The binder covered a stretch of β-strands and neighbouring loops on a colicin D C-terminal domain-containing protein, a surface where a tryptophan, a leucine and several tyrosines lay among polar side chains. It was a mostly helical minibinder of 91 residues. All structures and outcomes described here came from computation, and none was measured in an experiment.

Target sequence: MNTTYPQKLVTFYKLESPDIHRGVWANYDKNGNFINLTNYYGKELILLEQDRVNIDGKIWVCKESFR

Starting design: LPQLFNLANQPLTPQYHVEIVKMLKSMRSNKKVRKFLKKNPKDARLVRKLRRAAKNRDSKRAKRLIRKIRKSKFAKFLMKNKNKLPDGPPD

Computed backbone of the complex, before any changes:
């Protein structure tokens, strides 16, 4: 029996310098549906184009899409 | 609330251990976090132990330390200040 966890830590890459990366929390419901992204401190991030966030004026991109 | 604390309820893969170390390093580079930990050495010790446990991929110890941190003044500090801290980690 597989267990679905309510969150996972995903990697985002800085658009201007993809060698620079960071962790972002991806939160899911009990059925595995995506809810939102949050930063290290738990602040909700605004998802752009299903795979991007703006953090402190810079765009970060994930290799996964969320929706 | 800080998603770090929910990791105590999940299996910790090697990738999660790496990300825990990165997240803790990022938190400790923040000016407000450094000031809090300097004033609260017991909490600073817990954070250092968690970083060490994660570096060693010691999942049982990391989970125990996450549970202790969840009940600590550091957790209250993070919850109170999450919207006031800079967005994203410092380098």
């Amino acid at each position: 029996m597989n267990t679905t966890y309510p969150q996972k830590l995903v990697t985002f890459y800085k658009l201007e310098s993809p060698d620079i990366h960071r962790g972002v929390w991806a939160n899911y419901d009990k059925n595995g549906n995506f809810i939102n992204l949050t930063n290290y401190y738990g602040k909700e991030l605004i998802l752009l184009e299903q795979d991007r966030v703006n953090i402190d004026g810079k765009i970060w991109v994930c290799k996964e899409s969320f929706r | 609330l800080p998603q770090l604390f929910n990791l105590a309820n999940q299996p910790l893969t090697p990738q999660y251990h790496v990300e825990i170390v990165k997240m803790l390093k990022s938190m400790r580079s923040n000016k407000k976090v450094r000031k809090f930990l300097k004033k609260n050495p017991k909490d600073a010790r817990l954070v250092r132990k968690l970083r060490r446990a994660a570096k060693n991929r010691d999942s049982k110890r990391a989970k125990r330390l996450i549970r202790k941190i969840r009940k600590s003044k550091f957790a209250k500090f993070l919850m109170k200040n999450k919207n006031k801290l800079p967005d994203g980690p410092p380098d």

At the start, the binder's first helix lay against target Q7, W25 and N27, and its second against target L9, W25, Y40 and Y41. Its sixth helix also met target Y41, and its tail reached target R22, N39 and I55. Swaps always refer to the binder, and each mutant was made from and compared with the working design, the best one up to that point.

The first mutant, N6->H/L7->Q/Y16->W, was predicted to weaken binding. Binder L7 had rested on target W25 and binder Y16 on target L9, while N6 only grazed target Q7. The mutant could not be placed reliably, so its contacts were unknown. A polar glutamine may have been a poor substitute for leucine against a tryptophan ring.

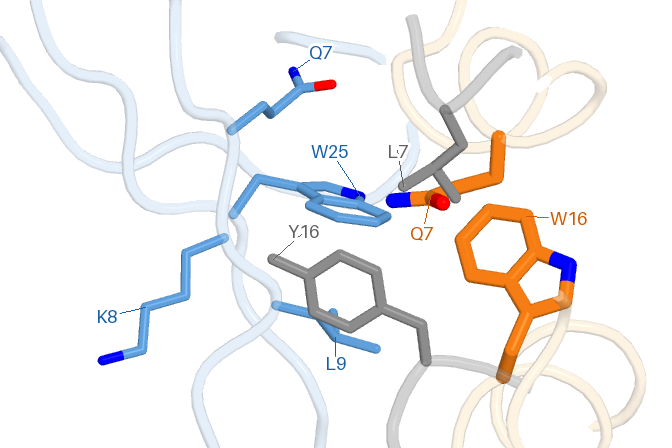
L7->Q and Y16->W near target Q7, K8, L9 and W25, with old side chains gray, new ones orange and target residues blue. Throughout, dashed lines are the polar contacts of just the one model drawn; the description keeps to bonds found in a majority of the models.

S26->Y/P89->D left the prediction about level. Binder S26 had touched target Y40, and P89 had lain against target R22 and Y40. An aspartate could in principle pair with that arginine, but the mutant's position was too uncertain to tell.

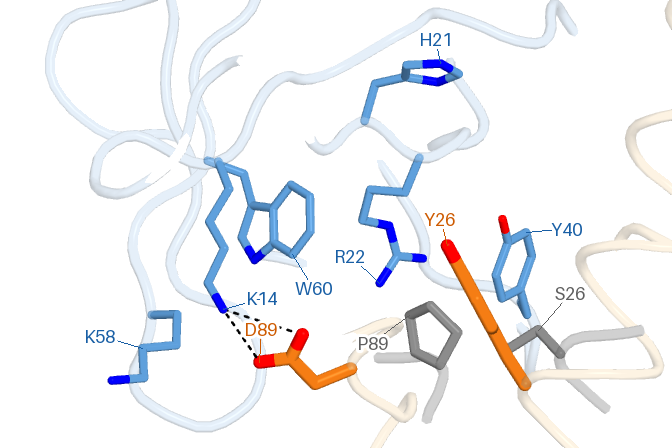
S26->Y and P89->D with target H21, R22, Y40 and W60.

Y16->W/D87->K/P89->I came out behind in the prediction. Besides changing the residues against target L9, R22 and Y40, it replaced binder D87, which had hydrogen-bonded to target N39 and touched I55. No dependable complex emerged, though a positive charge near target R22 was one plausible liability.

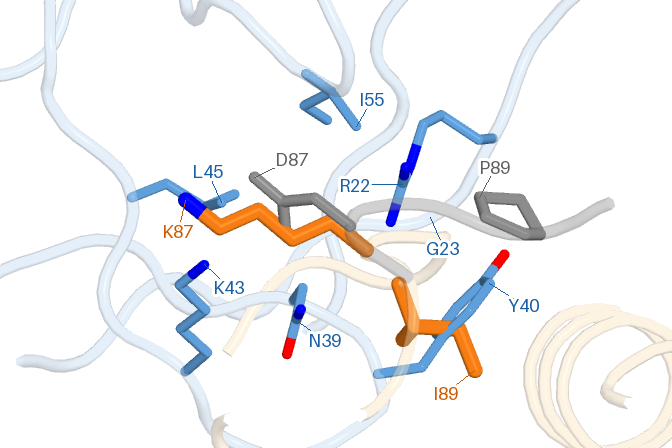
D87->K and P89->I, laid onto the earlier design's pose, with target R22, N39, Y40 and I55.

Q3->L/P89->Q scored below the working design. Binder Q3 had hydrogen-bonded to target N27 and, through its backbone, to target Q7, while also touching W25. Leucine could not form the side-chain bond, and the proline against target R22 and Y40 was gone too. With the placement unresolved, neither swap could be singled out.

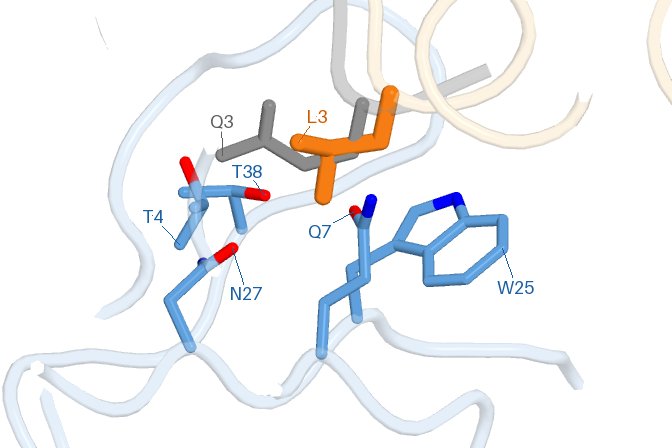
Q3->L with target Q7, W25, N27 and T38.

With Q3->M/N6->Y/L7->M, the modelled interface improved greatly. Binder M3 left the glutamine's partners, target Q7 and N27, to lie against target V24, W25 and Y40, and formed a backbone-to-backbone hydrogen bond with Y40. Binder Y6 settled on target W25, and M7 spanned both W25 and L9. Elsewhere, binder P2 reached target Y41, Q10 met target W25, and Q15 hydrogen-bonded to target T11. Flexible, nonpolar methionines probably suited the uneven surface around the tryptophan, although the credit belonged to the swaps as a set. This mutant became the working design.

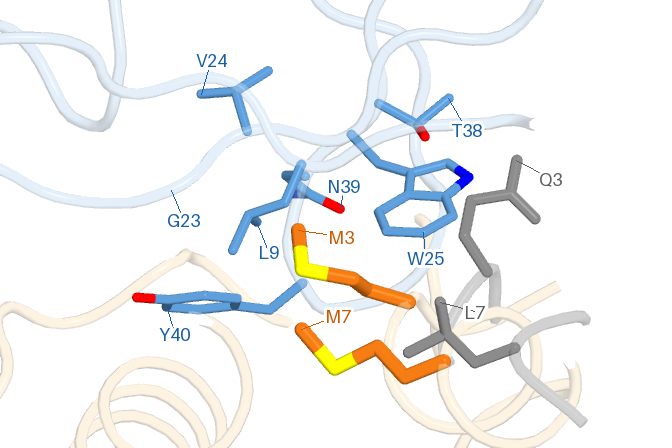
Q3->M and L7->M with target L9, V24, W25 and Y40.

K82->G/P86->K was expected to be a weaker binder. Binder K82 had leaned on target Y41, which glycine hardly reached, while K86 made firmer contact with target D56 than the proline had. Binder M3 gained target L9 and M27 gained target Y40, but M7 lost W25 and D87 lost its hydrogen bond to target N39. Those losses may have outweighed the gains.

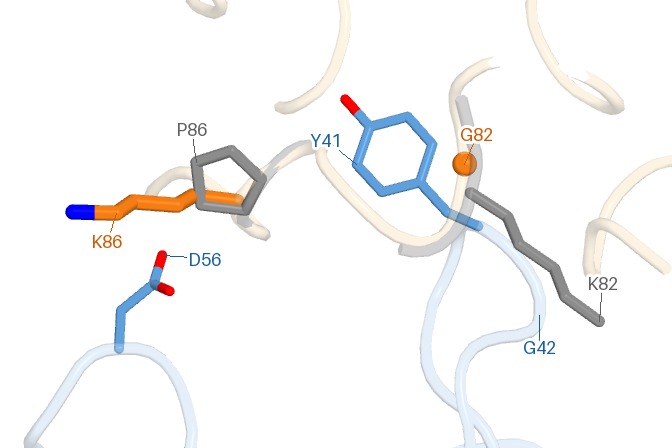
K82->G and P86->K with target Y41, G42 and D56.

Y6->Q/K82->G/P86->K came out ahead in the prediction. Binder Q6 kept the tyrosine's contact with target W25 and added hydrogen bonds to target Q7 and W25. G82 only brushed target Y41 and K43, K86 again met target D56, and binder P2 lost target Y41. Only Y6->Q separated this mutant from the previous one, so that swap made the difference, probably because an amide could both cover the ring and satisfy nearby polar groups. All three swaps were carried forward.

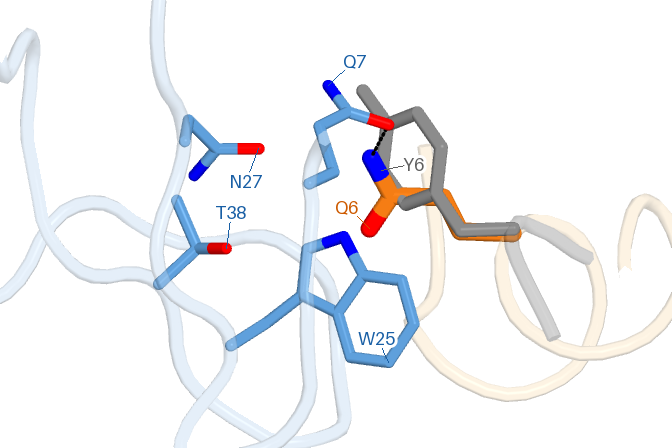
Y6->Q with target Q7, W25, N27 and T38.

M3->G/Q6->I scored far below the new working design. Binder G3 kept the backbone bond to target Y40 but had no side chain to cover target L9, V24, W25 and Y40. I6 still touched target Q7 and W25, without hydrogen-bonding to either. The backbone bond apparently could not make up for the combined loss of nonpolar cover and polar pairing.

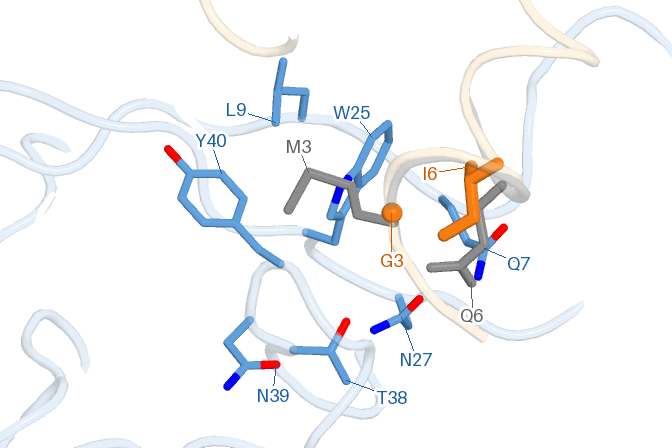
M3->G and Q6->I with target Q7, L9, W25 and Y40.

For L85->F/D87->I/P90->W, the modelled interface deteriorated sharply. In the working design, binder D87 formed a salt bridge with target R22 and nestled among target N39, Y40, Y41 and I55. Binder L85 lay on target Y41, and P90 on R22. The mutant found no trustworthy position, perhaps because it lost the charge pair while putting larger rings on either side.

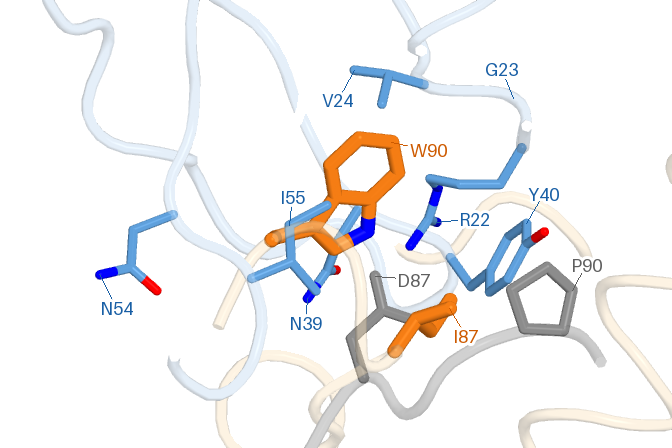
P90->W and D87->I, laid onto the earlier design's pose, with target R22, N39, Y40 and I55.

Q15->H/E19->Q/D87->E was predicted to weaken binding greatly. Binder Q15 and E19 had both touched target L9, and E19 had hydrogen-bonded to target Y40 and the backbone of G23. The new contacts could not be established. Conservative as two of the swaps looked, glutamine removed the charge at 19 and glutamate lengthened the reach at 87, and either could have upset a close polar fit.

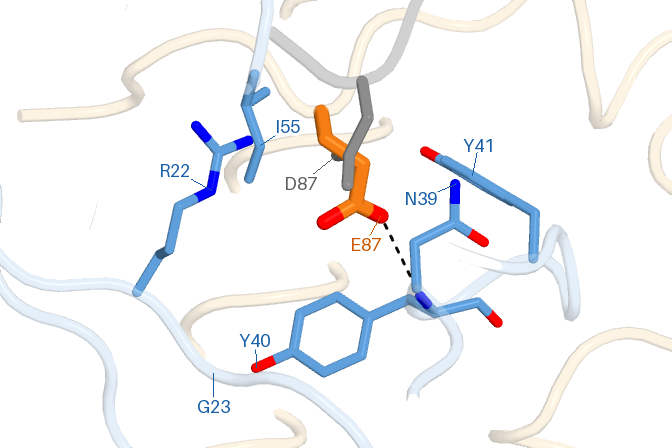
D87->E with target R22, N39, Y40, Y41 and I55.

K22->T/S59->A fell far behind in the prediction. Binder K22 had hydrogen-bonded to both the side chain and the backbone of target H21, whereas the shorter threonine simply touched target R22. Position 59 made no lasting contact before or after. Binder V18 gained target H21, but Q15 lost target L9 and Y16 lost both L9 and W25, suggesting that the second helix had shifted.

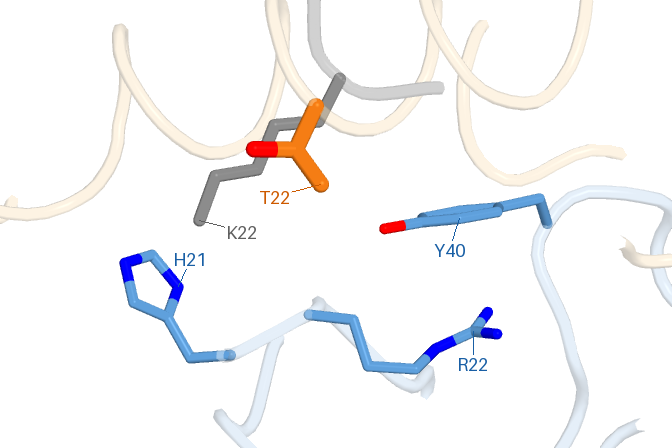
K22->T with target H21, R22 and Y40.

M3->F/L85->F/D87->G was expected to be a much weaker binder. It put rigid rings where binder M3 had fitted among target L9, V24, W25 and Y40 and where L85 had met target Y41, and it removed the acid paired with target R22. No reliable arrangement was found, leaving the share of each swap unclear.

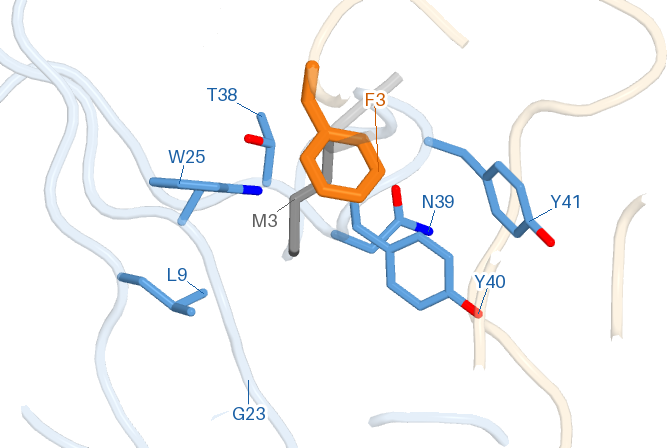
M3->F with target L9, W25, Y40 and Y41.

Q15->E/K22->T scored well below the working design, a large drop. Binder T22 again traded the bonds to target H21 for contact with R22, and E15 left target L9, only skimming T11. Binder E19 gained a hydrogen bond to target T11, but Q10 lost its bond to the backbone of target Q7, and Y16 again came away from target L9 and W25. The same pattern in both threonine mutants suggested that the lysine helped hold the second helix in place.

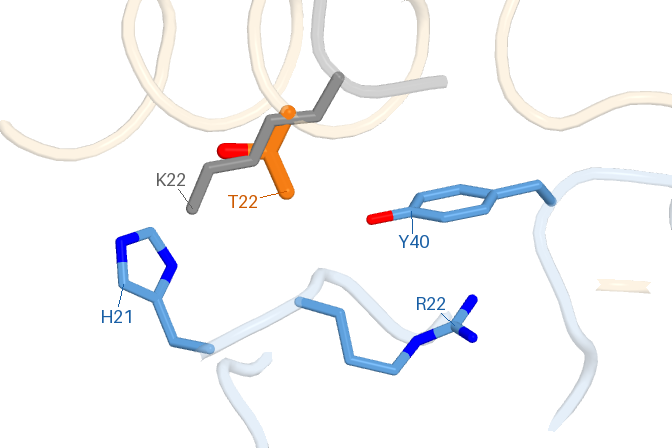
K22->T beside target H21, R22 and Y40.

L4->R/E19->P/D91->I brought a steep deterioration in the modelled interface. Binder L4 and D91 had been marginal, just reaching target Y40 and I20 respectively. Proline at 19 could not reproduce the glutamate's bonds to target G23 and Y40, and it tends to disrupt helices. That made it the likeliest cause, though the complex was too uncertain to confirm it.

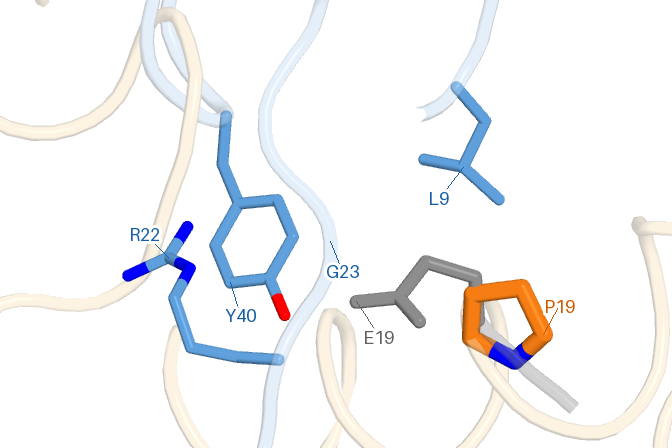
E19->P, laid onto the earlier design's pose, with target L9, R22, G23 and Y40.

Q6->N/Q10->A/R61->K was predicted to bind much more weakly. Binder N6, one carbon shorter than glutamine, still bonded to target Q7 but no longer reached W25. A10 lost the bond to the backbone of target Q7, and position 61 had no stable contact in either form. The glutamines' length thus seemed useful, though their effects were not separated.

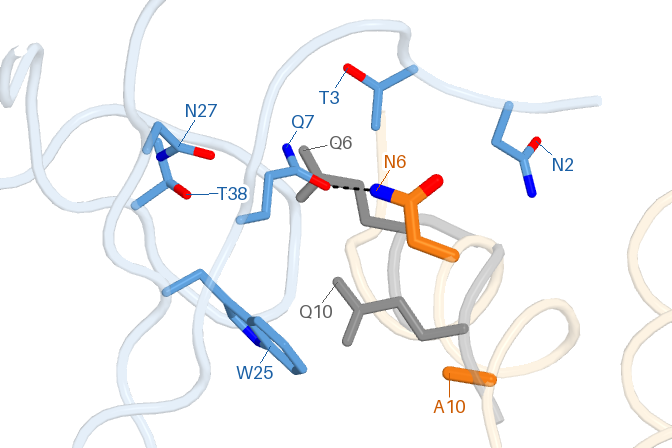
Q6->N and Q10->A with target Q7, W25, N27 and T38.

Q6->E/Y16->K came out far behind in the prediction and could not be positioned with any certainty. Binder Q6 had bonded to target Q7 and W25, and Y16 had covered target L9 and W25. Both swaps brought charge next to the tryptophan, where shedding water would probably have been costly, and glutamate lacked the amide's hydrogen-bond donor.

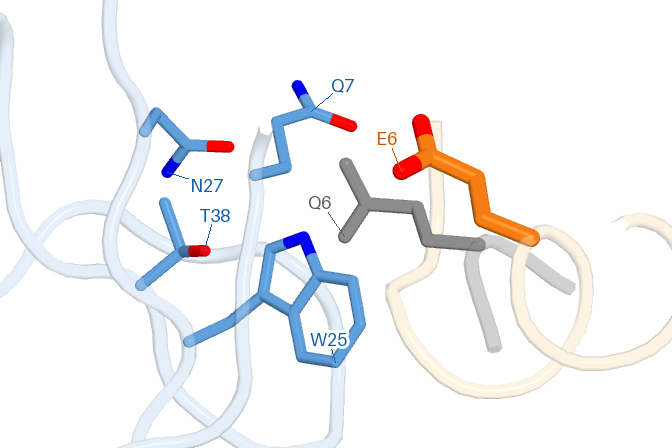
Q6->E, laid onto the earlier design's pose, with target Q7, W25, N27 and T38.

With M23->L/K86->L, predicted binding weakened markedly. Binder M23 had rested on target Y40, and K86 against target D56. Branched leucine may have fitted the tyrosine less well, and it offered the aspartate no opposite charge, but there was no credible placement to check either idea against.

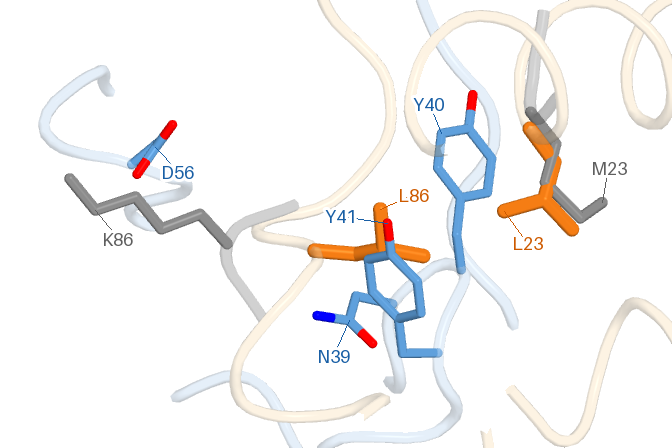
K86->L and M23->L, laid onto the earlier design's pose, with target N39, Y40, Y41 and D56.

Y16->M/N30->Q was predicted to strengthen binding. Binder M16 kept the contact with target W25 while giving up L9, and Q30 hydrogen-bonded to target Y41, which the shorter asparagine had scarcely reached. Binder P2 regained target Y41, and the backbones of K86 and D87 bonded to target Y41 and R22 respectively. Binder S26 lost target Y40, and P90 lost R22. The added bonds around Y41 offered a plausible explanation, but neither swap was tested alone. Both were kept.

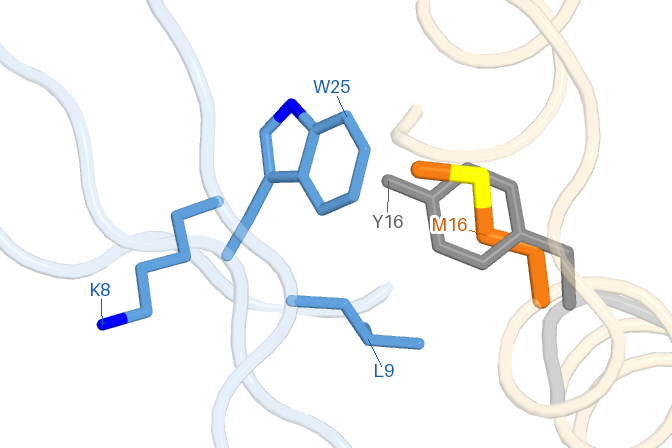
Y16->M with target K8, L9 and W25.

That mutant was the best design overall. It scored far above the start, had a confidently modelled interface, and carried Q3->M/N6->Q/L7->M/Y16->M/N30->Q/K82->G/P86->K.

Final design: LPMLFQMANQPLTPQMHVEIVKMLKSMRSQKKVRKFLKKNPKDARLVRKLRRAAKNRDSKRAKRLIRKIRKSKFAKFLMKNGNKLKDGPPD

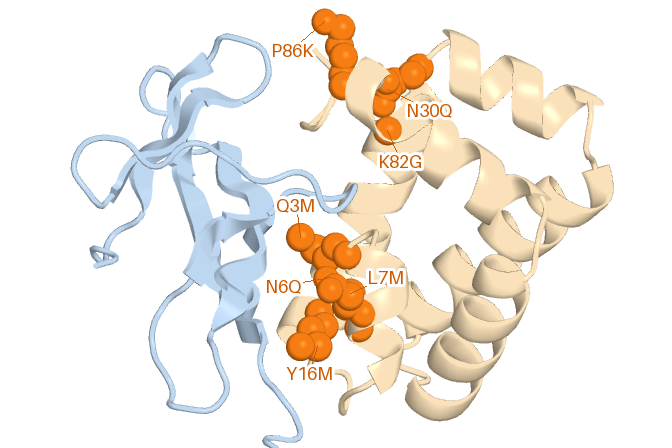
The whole final complex, with the target pale blue, the binder pale orange and side chains that differ from the start as orange spheres.

On this target, the predictions favored flexible, nonpolar cover for the patch formed by L9, V24, W25 and Y40, supplied by methionines at binder positions 3, 7, 16 and 23. At its rim they favored glutamine at binder position 6, long enough to hydrogen-bond to target W25 and uncharged. The favored design also had binder E19 bonded to target G23 and Y40, K22 to target H21, and Q30 to target Y41, with M27, L78 and L85 against that tyrosine. In its tail, D87 paired with target R22 and K86 lay beside target D56.

The predictions went against mutants with glycine or phenylalanine at binder position 3, tryptophan or lysine at 16, asparagine, isoleucine or glutamate at 6, or threonine at 22. The same held for every replacement tried at E19 and D87, even the conservative ones. Because swaps came in groups, these preferences were firmer for the combinations than for any single residue.